Sixteen-sided or simple, an interface is learned one contact at a time, as in this study of a minibinder against a BLUF domain.

The starting design was a 73-residue minibinder that sat against its target, a BLUF domain-containing protein from Stappiaceae, mainly through its second helix and second strand. All structures and binding outcomes here came from computer prediction, and none was measured in the lab.

Target sequence: MHLVSMIYASKTKDIDDVAIDGILQKARSNNPKLGLTGVLLFNSKFFVQCLEGGRMDVNRLYNAIAKDPRHEDPVILDYREVPSRSFSEWSMAYIGESEYHEPMAFKYTTKKSFNPYDMNGDRIRAFLSEMVQVANPASG

Starting design: MRRRARYSLVGVDVDGNPVSEEEVERFRSILDEAFEETGDLEDAVFALIDYIRKHGPFDNILYVIAFDFPFFN

Computed backbone of the complex, before any changes:
């Protein structure tokens, strides 16, 4: 089994609720519960997700995302085989404030605003890891 | 036995500071209700995005969800 870690970004899109909502909700209710871990970062404009899991499961989910009209202009920012999952252990353990001495978003971007399309794969992966650290502070 | 703790939601502002637990709890409640109704985390996230667009602007907040979906065959 090949364990992979894939990061993609998309723009979030206003969808005609009537035409798409009913059909997609029914179609997708059978799909998603794969053995995946990861982190999802978003606001009203951008969606960034790191998916960790078996190669086939990750690829299958991304193909579904690429066909989902709620995701506009999806792009893979990074895709690699990894020896272990990065996010599974913390997702169950930590919630709270973290200590922070400089803005994380500005460290990995050239602007004050978050735009994942301006970030390369190494930068976005480091950014996600640090956002997770801010979100789950207490190790000590 | 194992029922929740499949995901957690926190928020981070544009300066990199955590959003208060009180404010996050509102968004967490919306996410949890939508996930309970749909059974799909992505659908629940888009319900939260719809809420954010209608009651925002909250463009200065980044929402961070960590997740661990159970294995299945």
């Amino acid at each position: 089994m090949h364990l992979v870690s894939m990061i993609y970004a998309s723009k979030t899109k206003d969808i005609d609720d009537v035409a798409i909502d009913g059909i997609l909700q029914k179609a997708r209710s059978n799909n998603p519960k794969l053995g995946l871990t990861g982190v999802l970062l978003f606001n009203s404009k951008f969606f960034v997700q790191c998916l960790e899991g078996g190669r086939m499961d990750v690829n299958r989910l991304y193909n579904a995302i690429a066909k989902d009209p709620r995701h506009e202009d999806p792009v893979i920012l990074d895709y690699r085989e990894v020896p272990s999952r990065s996010f599974s252990e913390w997702s169950m353990a930590y919630i709270g404030e973290s200590e922070y001495h400089e803005p994380m978003a500005f460290k990995y971007t050239t602007k004050k605003s978050f735009n994942p399309y301006d970030m390369n794969g190494d930068r976005i992966r480091a950014f996600l890891s640090e956002m997770v650290q801010v979100a789950n502070p207490a190790s000590g | 036995m194992r029922r929740r703790a499949r995901y957690s939601l926190v928020g981070v502002d544009v300066d990199g500071n955590p959003v208060s637990e009180e404010e996050v709890e509102r968004f967490r409640s919306i996410l949890d209700e939508a996930f309970e109704e749909t059974g799909d985390l992505e659908d629940a996230v888009f319900a939260l995005i719809d809420y954010i667009r209608k009651h925002g602007p909250f463009d200065n907040i980044l929402y961070v969800i960590a997740f661990d979906f159970p294995f299945f065959n």

The binder's second strand made backbone hydrogen bonds to the target's Gly38, Leu40 and Phe42. Its second helix covered the target's Phe42 and Phe47 and reached Arg70 and His71, while its tail lay along target residues 34 to 37. Each round made substitutions in the best binder so far, called the reference.

Round 1 changed Gly16 to Trp, Asn17 to Thr, Phe46 to His and Phe71 to Trp, and was predicted to weaken binding. Trp16 found a hydrophobic patch around the target's Tyr94 and Ile95, and Thr17 made a backbone hydrogen bond to Tyr94. However, His46 gave up the target's Thr12 while bonding to His71, and Trp71 left its Gly35. The new contacts apparently did not repay those lost as the binder shifted.

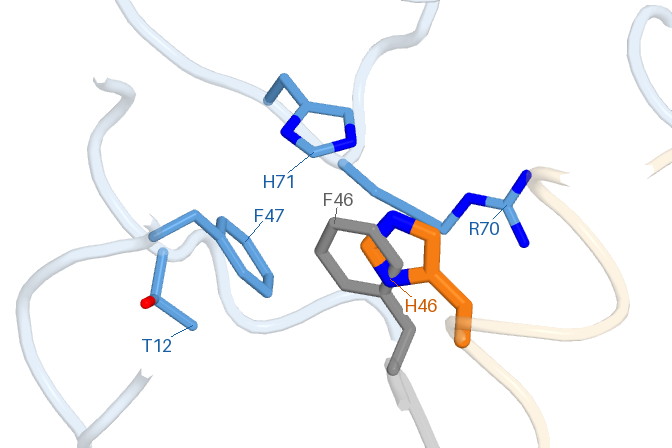
Phe46 to His, with the old side chain in gray, the new one in orange and the target's Thr12, Phe47, Arg70 and His71 in blue. Dashes in these pictures mark polar contacts in a single prediction; the text follows the consensus of the predictions, so the two can differ.

In round 2, Pro70 to Gly gave what was expected to be a stronger binder. Neither residue did more than graze the target near Gly35, so direct contact explains little. Glycine frees a backbone that proline restrains, which may have let the tail settle differently. The binder's Phe67 now reached the target's Lys33, and this design became the reference.

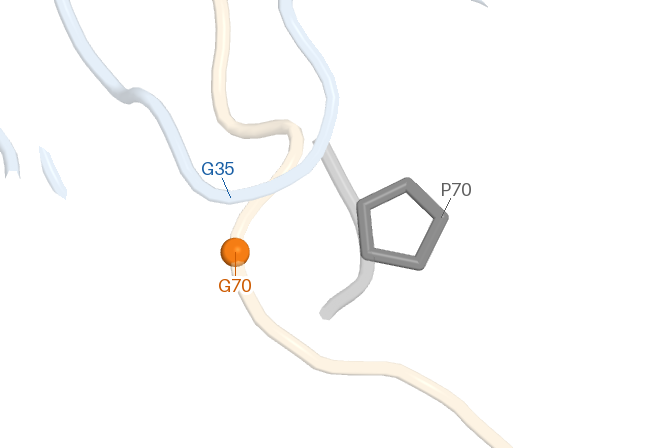
Pro70 to Gly beside the target's Gly35.

Round 3 combined Ile61 to Thr, Tyr63 to Phe and Phe69 to Glu, and the predicted effect was strongly negative. Position 61 stayed peripheral, and Phe63 kept tyrosine's contacts with the target's Phe42. Glu69 changed most, losing the packing on the target's Lys33 and the backbone bonds to Gly35 and Leu36. That made it a suspect, though this round could not separate the three.

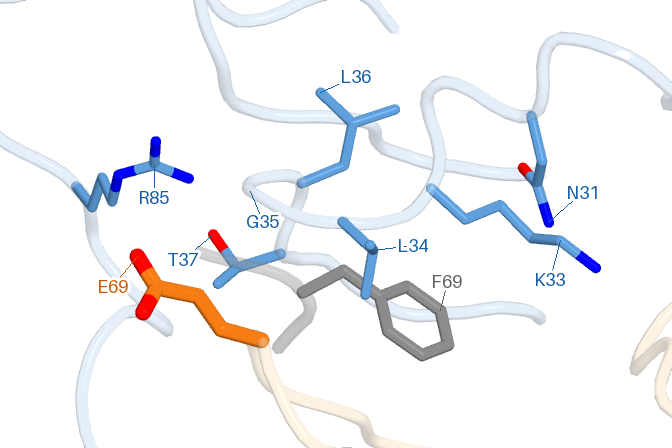
Phe69 to Glu near the target's Lys33, Gly35, Leu36 and Arg85.

Ile52 to Leu, Tyr63 to Phe and Phe72 to Leu left predicted binding essentially unchanged in round 4, and the reference stayed. Leu52 only brushed the target, and position 72 had no lasting contact with either side chain. Phe63 again held the target's Phe42, suggesting that the tyrosine hydroxyl was dispensable.

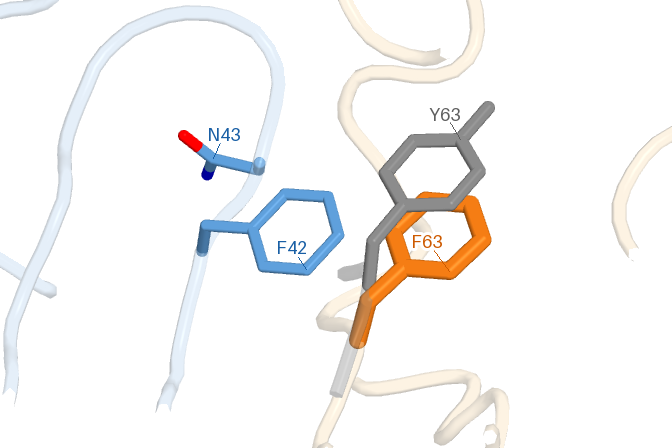
Tyr63 to Phe with the target's Phe42 and Asn43.

Round 5, with Glu42 to Asp, Asp59 to Glu and Asp68 to Pro, was expected to be a much weaker binder. Glu42 had formed a salt bridge with the target's Lys33 and hydrogen bonds with Gln49 and His71, and the shorter Asp42 traded these for a salt bridge to Arg70. Pro68 lost the contacts with the target's Thr37, Ser88 and Glu89, while position 59 remained marginal. Either set of losses could have mattered.

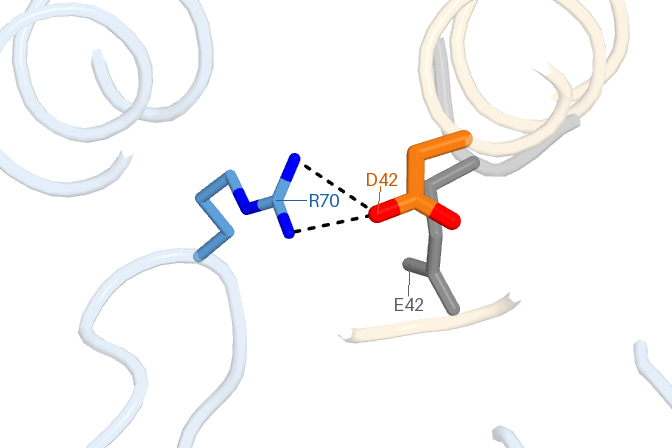
Glu42 to Asp near the target's Arg70, with the old binder laid onto the new pose.

Round 6 tried Phe69 to Glu alone, which was predicted to weaken binding sharply. As in round 3, the contact with the target's Lys33 and the backbone bonds to Gly35 and Leu36 disappeared, leaving only packing on Gly35. In this pose the ring probably held the tail in place, and the glutamate found no charged partner to compensate.

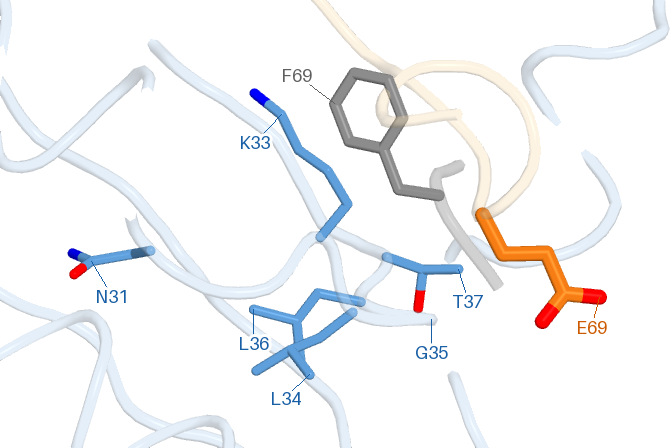
Phe69 to Glu along the target's residues Asn31 and Lys33 to Thr37.

For round 7, which brought Asp15 to Ser, Val45 to Ala and Tyr63 to Phe, the predicted effect was positive. Ser15 stayed off the interface, Ala45 still touched the target's Phe42 and Phe47, and Phe63 behaved as before. The gains lay elsewhere, with the binder's Ile52 reaching the target's Ser44 and its Ala66 reaching Trp90. A smaller residue at 45 may have let the helix reseat, but no substitution was isolated. All three entered the reference.

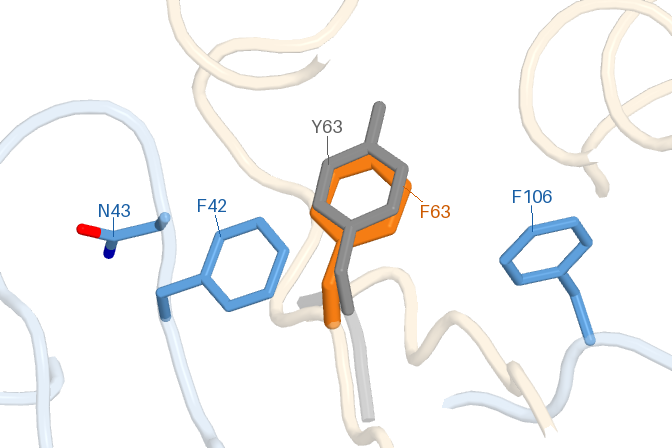
Tyr63 to Phe with the target's Phe42, Asn43 and Phe106.

Round 8 introduced Arg4 to Ile, Thr38 to Trp, Asp40 to Leu and Leu62 to Phe, and was predicted to weaken binding greatly. Ile4 and Trp38 found no stable partners. Leu40 could not keep the aspartate's salt bridge to the target's Lys26. Phe62 retained the target's Leu41, Asn43 and Phe114 but lost Phe127, perhaps because a flat ring fitted that pocket less well than a branched chain.

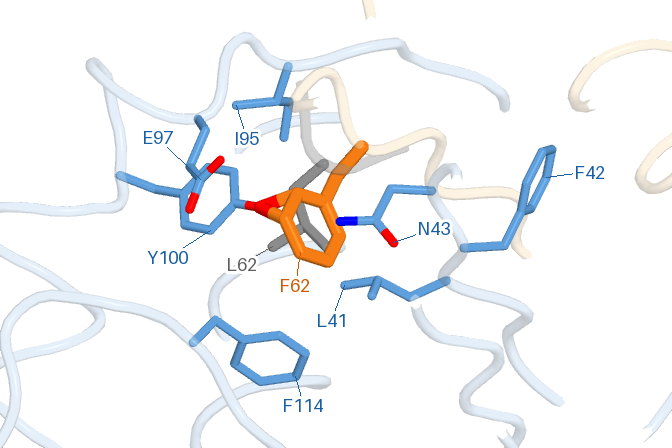
Leu62 to Phe among the target's Leu41, Asn43, Tyr100 and Phe114.

Ile49 to His, Ala66 to Arg, Asp68 to Glu and Phe69 to Leu made round 9 a far weaker binder in prediction. His49 added hydrogen bonds around the target's Thr12 and Ser44, and Arg66 bonded to the backbone of its Phe87 and Glu89. Meanwhile Glu68 lost the target's Ser88 and Ser91, and Leu69 lost Lys33 and Gly35. Polar groups must shed water to enter an interface, so the added bonds may have been worth little.

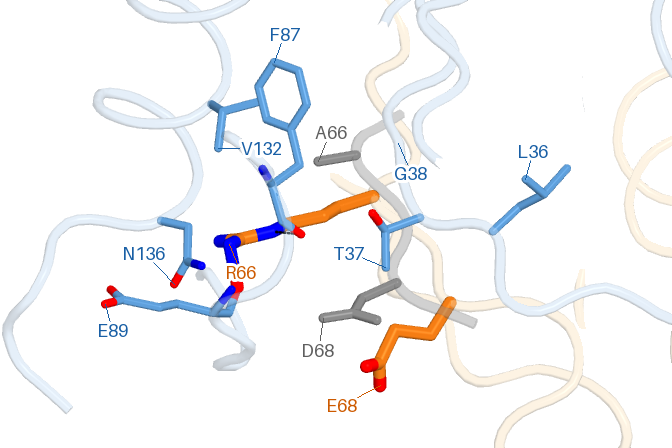
Ala66 to Arg and Asp68 to Glu near the target's Thr37, Phe87, Glu89 and Val132.

In round 10, Leu9 to Arg, Asp40 to Thr and Phe67 to Arg had a large negative predicted effect. Arg9 reached the target's Tyr94, but Thr40 lost the Lys26 salt bridge. Phe67 had covered the target's Lys33 and the stretch from Leu36 to Leu40, whereas Arg67 kept only the Gly38 backbone bond and leaned on Trp90. A charged, flexible chain was probably a poor replacement on that largely nonpolar surface.

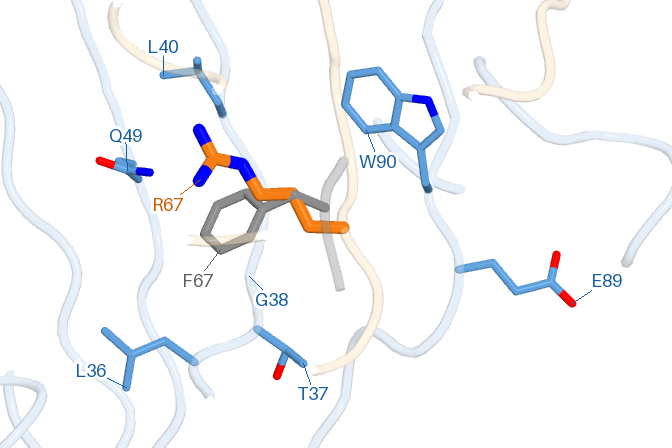
Phe67 to Arg near the target's Thr37, Gly38, Leu40 and Trp90.

Round 11 paired Val12 to Ile with Asp68 to Glu and Phe69 to Glu, and was expected to be a weaker binder. Ile12 packed more fully, against the target's Ile95, His101 and Met131. Glu68 moved from the target's Thr37, Ser88 and Ser91 to Trp90, and Glu69 again kept only Gly35. The loosened tail may have outweighed the extra packing.

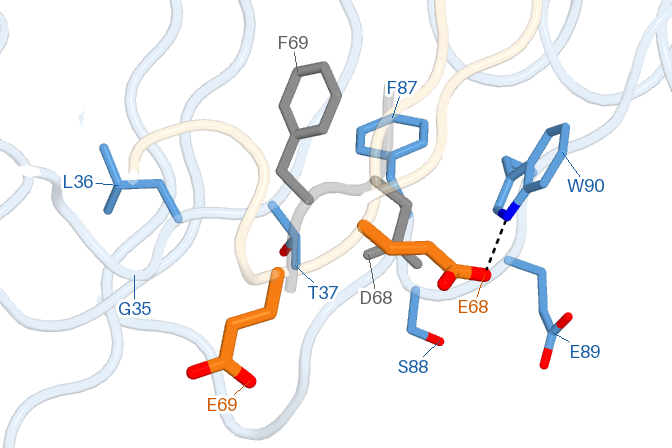
Asp68 to Glu and Phe69 to Glu near the target's Gly35, Thr37 and Trp90.

Arg6 to Pro, Ser8 to Gly and Leu48 to Ile made no clear difference to predicted binding in round 12, and were not kept. Position 6 remained away from the target, Gly8 let go of its Trp90, and Ile48 packed on its Phe42 just as leucine had.

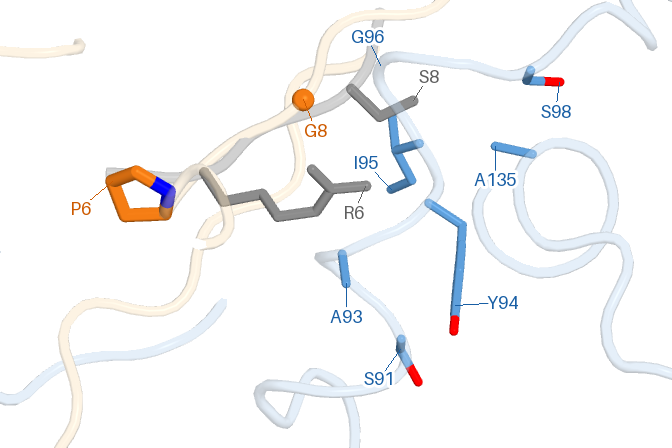
Ser8 to Gly and Arg6 to Pro near the target's Ser91, Ala93, Tyr94 and Ile95.

Round 13 changed Arg4 to Met, Asp68 to Pro, Phe69 to Glu and Phe72 to Leu, and was predicted to strengthen binding. Met4 and Pro68 both packed on the target's Trp90, and Leu72 reached its Leu36. Glu69 gave up phenylalanine's contacts as before, but this time formed a salt bridge with the target's Arg85. The binder also shifted so that its Tyr7 met Trp90 and its Leu9 met Met92 and Ala93. Pro68 and Glu69 had each appeared in designs predicted to be weaker, so their value probably depended on this combination and pose. All four were carried into the reference.

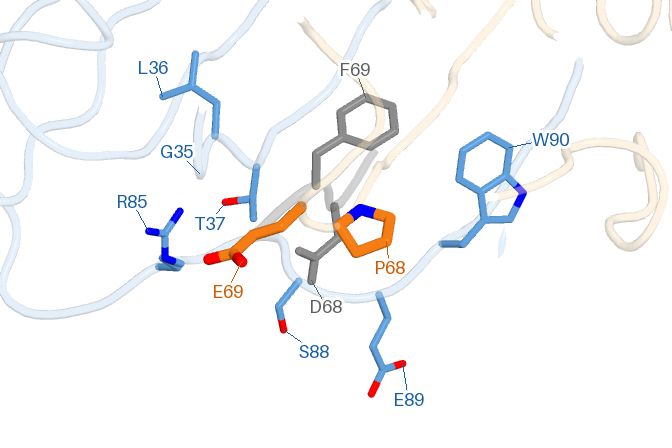
Asp68 to Pro and Phe69 to Glu near the target's Gly35, Arg85 and Trp90.

The predicted effect of Ile61 to Thr, alone in round 14, was negative. Both residues touched the target's Tyr94, but the binder's Val12 lost its backbone bond to Tyr94 and its packing on Ile95. The larger, nonpolar isoleucine may have helped hold that part of the interface together.

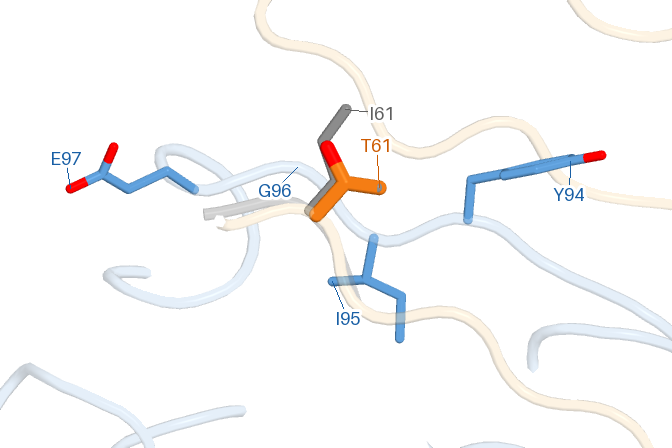
Ile61 to Thr beside the target's Tyr94, Ile95, Gly96 and Glu97.

Round 15, with Leu9 to Ala, Leu62 to His, Phe67 to Tyr and Asn73 to Ser, was expected to be a weaker binder. Ala9 no longer reached the target's Met92, Ala93 or Tyr94, and the binder's Val10 lost its backbone bonds there. His62 bonded to the target's Asn43 but left Leu41, Tyr100 and Phe127. Tyr67 gained a hydrogen bond to the target's Gln49 while losing Leu40, and Ser73 touched its Asn31 and Lys33. Together, the changes seem to have traded hydrophobic packing for less useful polar contacts.

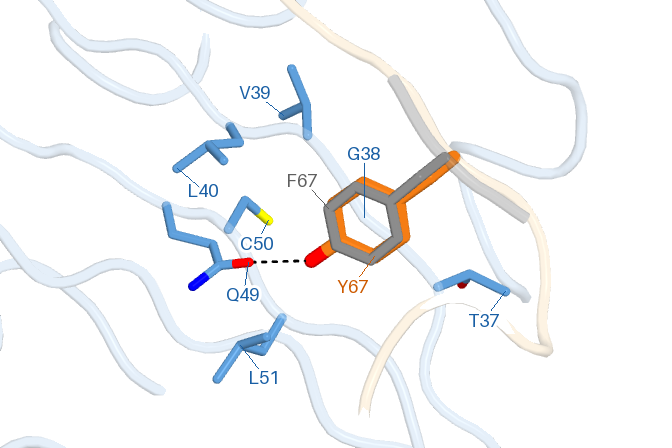
Phe67 to Tyr with the target's Thr37, Gly38, Val39, Leu40 and Gln49.

In round 16, Glu42 to Asp on its own was predicted to weaken binding. Asp42 gained a salt bridge to the target's Lys33 and a hydrogen bond to Gln49, and no longer crowded the like charge of the target's Asp68. It lost the bond to the target's His71, however, as in round 5. Glutamate's longer reach may matter here, though the contacts alone do not settle it.

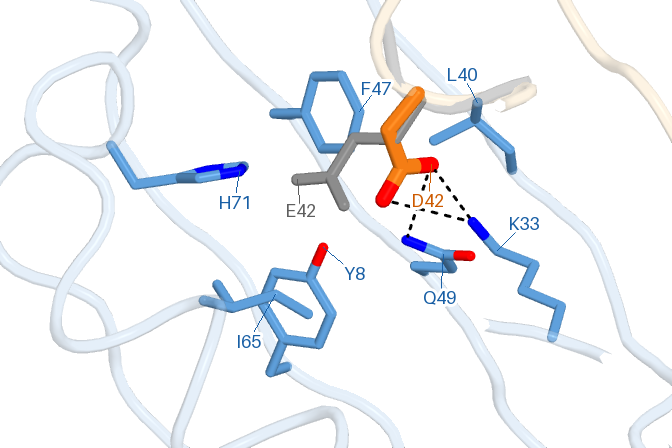
Glu42 to Asp among the target's Lys33, Phe47, Gln49 and His71.

The best design overall was the reference from round 13, carrying Met4, Ser15, Ala45, Phe63, Pro68, Glu69, Gly70 and Leu72. It was expected to be a much stronger binder than the start, and its interface was predicted with confidence.

Final design: MRRMARYSLVGVDVSGNPVSEEEVERFRSILDEAFEETGDLEDAAFALIDYIRKHGPFDNILFVIAFPEGFLN

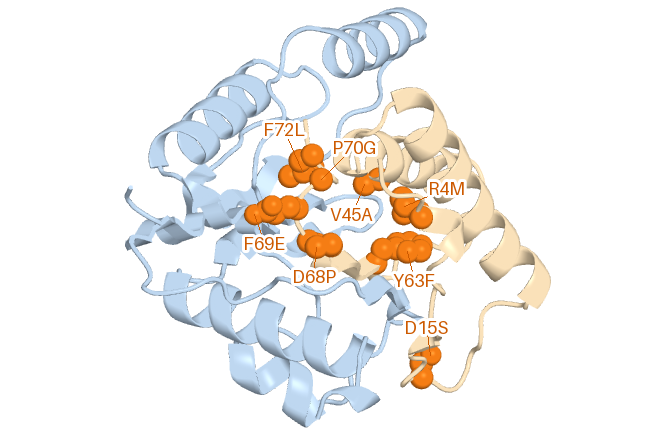
The final complex, with the target in pale blue, the binder in pale orange and the side chains that differ from the start as orange spheres.

For this target, the predictions favored backbone pairing on two fronts. Binder residues 62 to 67 bonded to the target's Gly38, Leu40 and Phe42 on one side and Ser91, Ala93 and Ile95 on the other, while binder Val10 and Val12 paired with the target's Met92 and Tyr94. Nonpolar side chains supported this arrangement: Leu62 among the target's Leu41, Phe114 and Phe127, Phe67 over its residues 37 to 40, and Leu9 and Ile61 against its Tyr94. On the binder's helix, the favored designs kept a nonpolar face, including Phe46 and Ile49, toward the target's Phe42 and Phe47, with Glu42 reaching the target's His71, Asp43 its Arg70 and Arg53 the loop around its Thr12.

The predictions disfavored Asp at binder position 42 and Thr at 61, each tested alone. Designs with Phe or His at 62, or Arg or Tyr at 67, also fared worse, though always alongside other changes. The tail depended on context. A flexible Gly70 helped, but Glu69 was favored only in a design where it met the target's Arg85 and nonpolar residues gathered on Trp90, so a charge there is best avoided unless it has such a partner.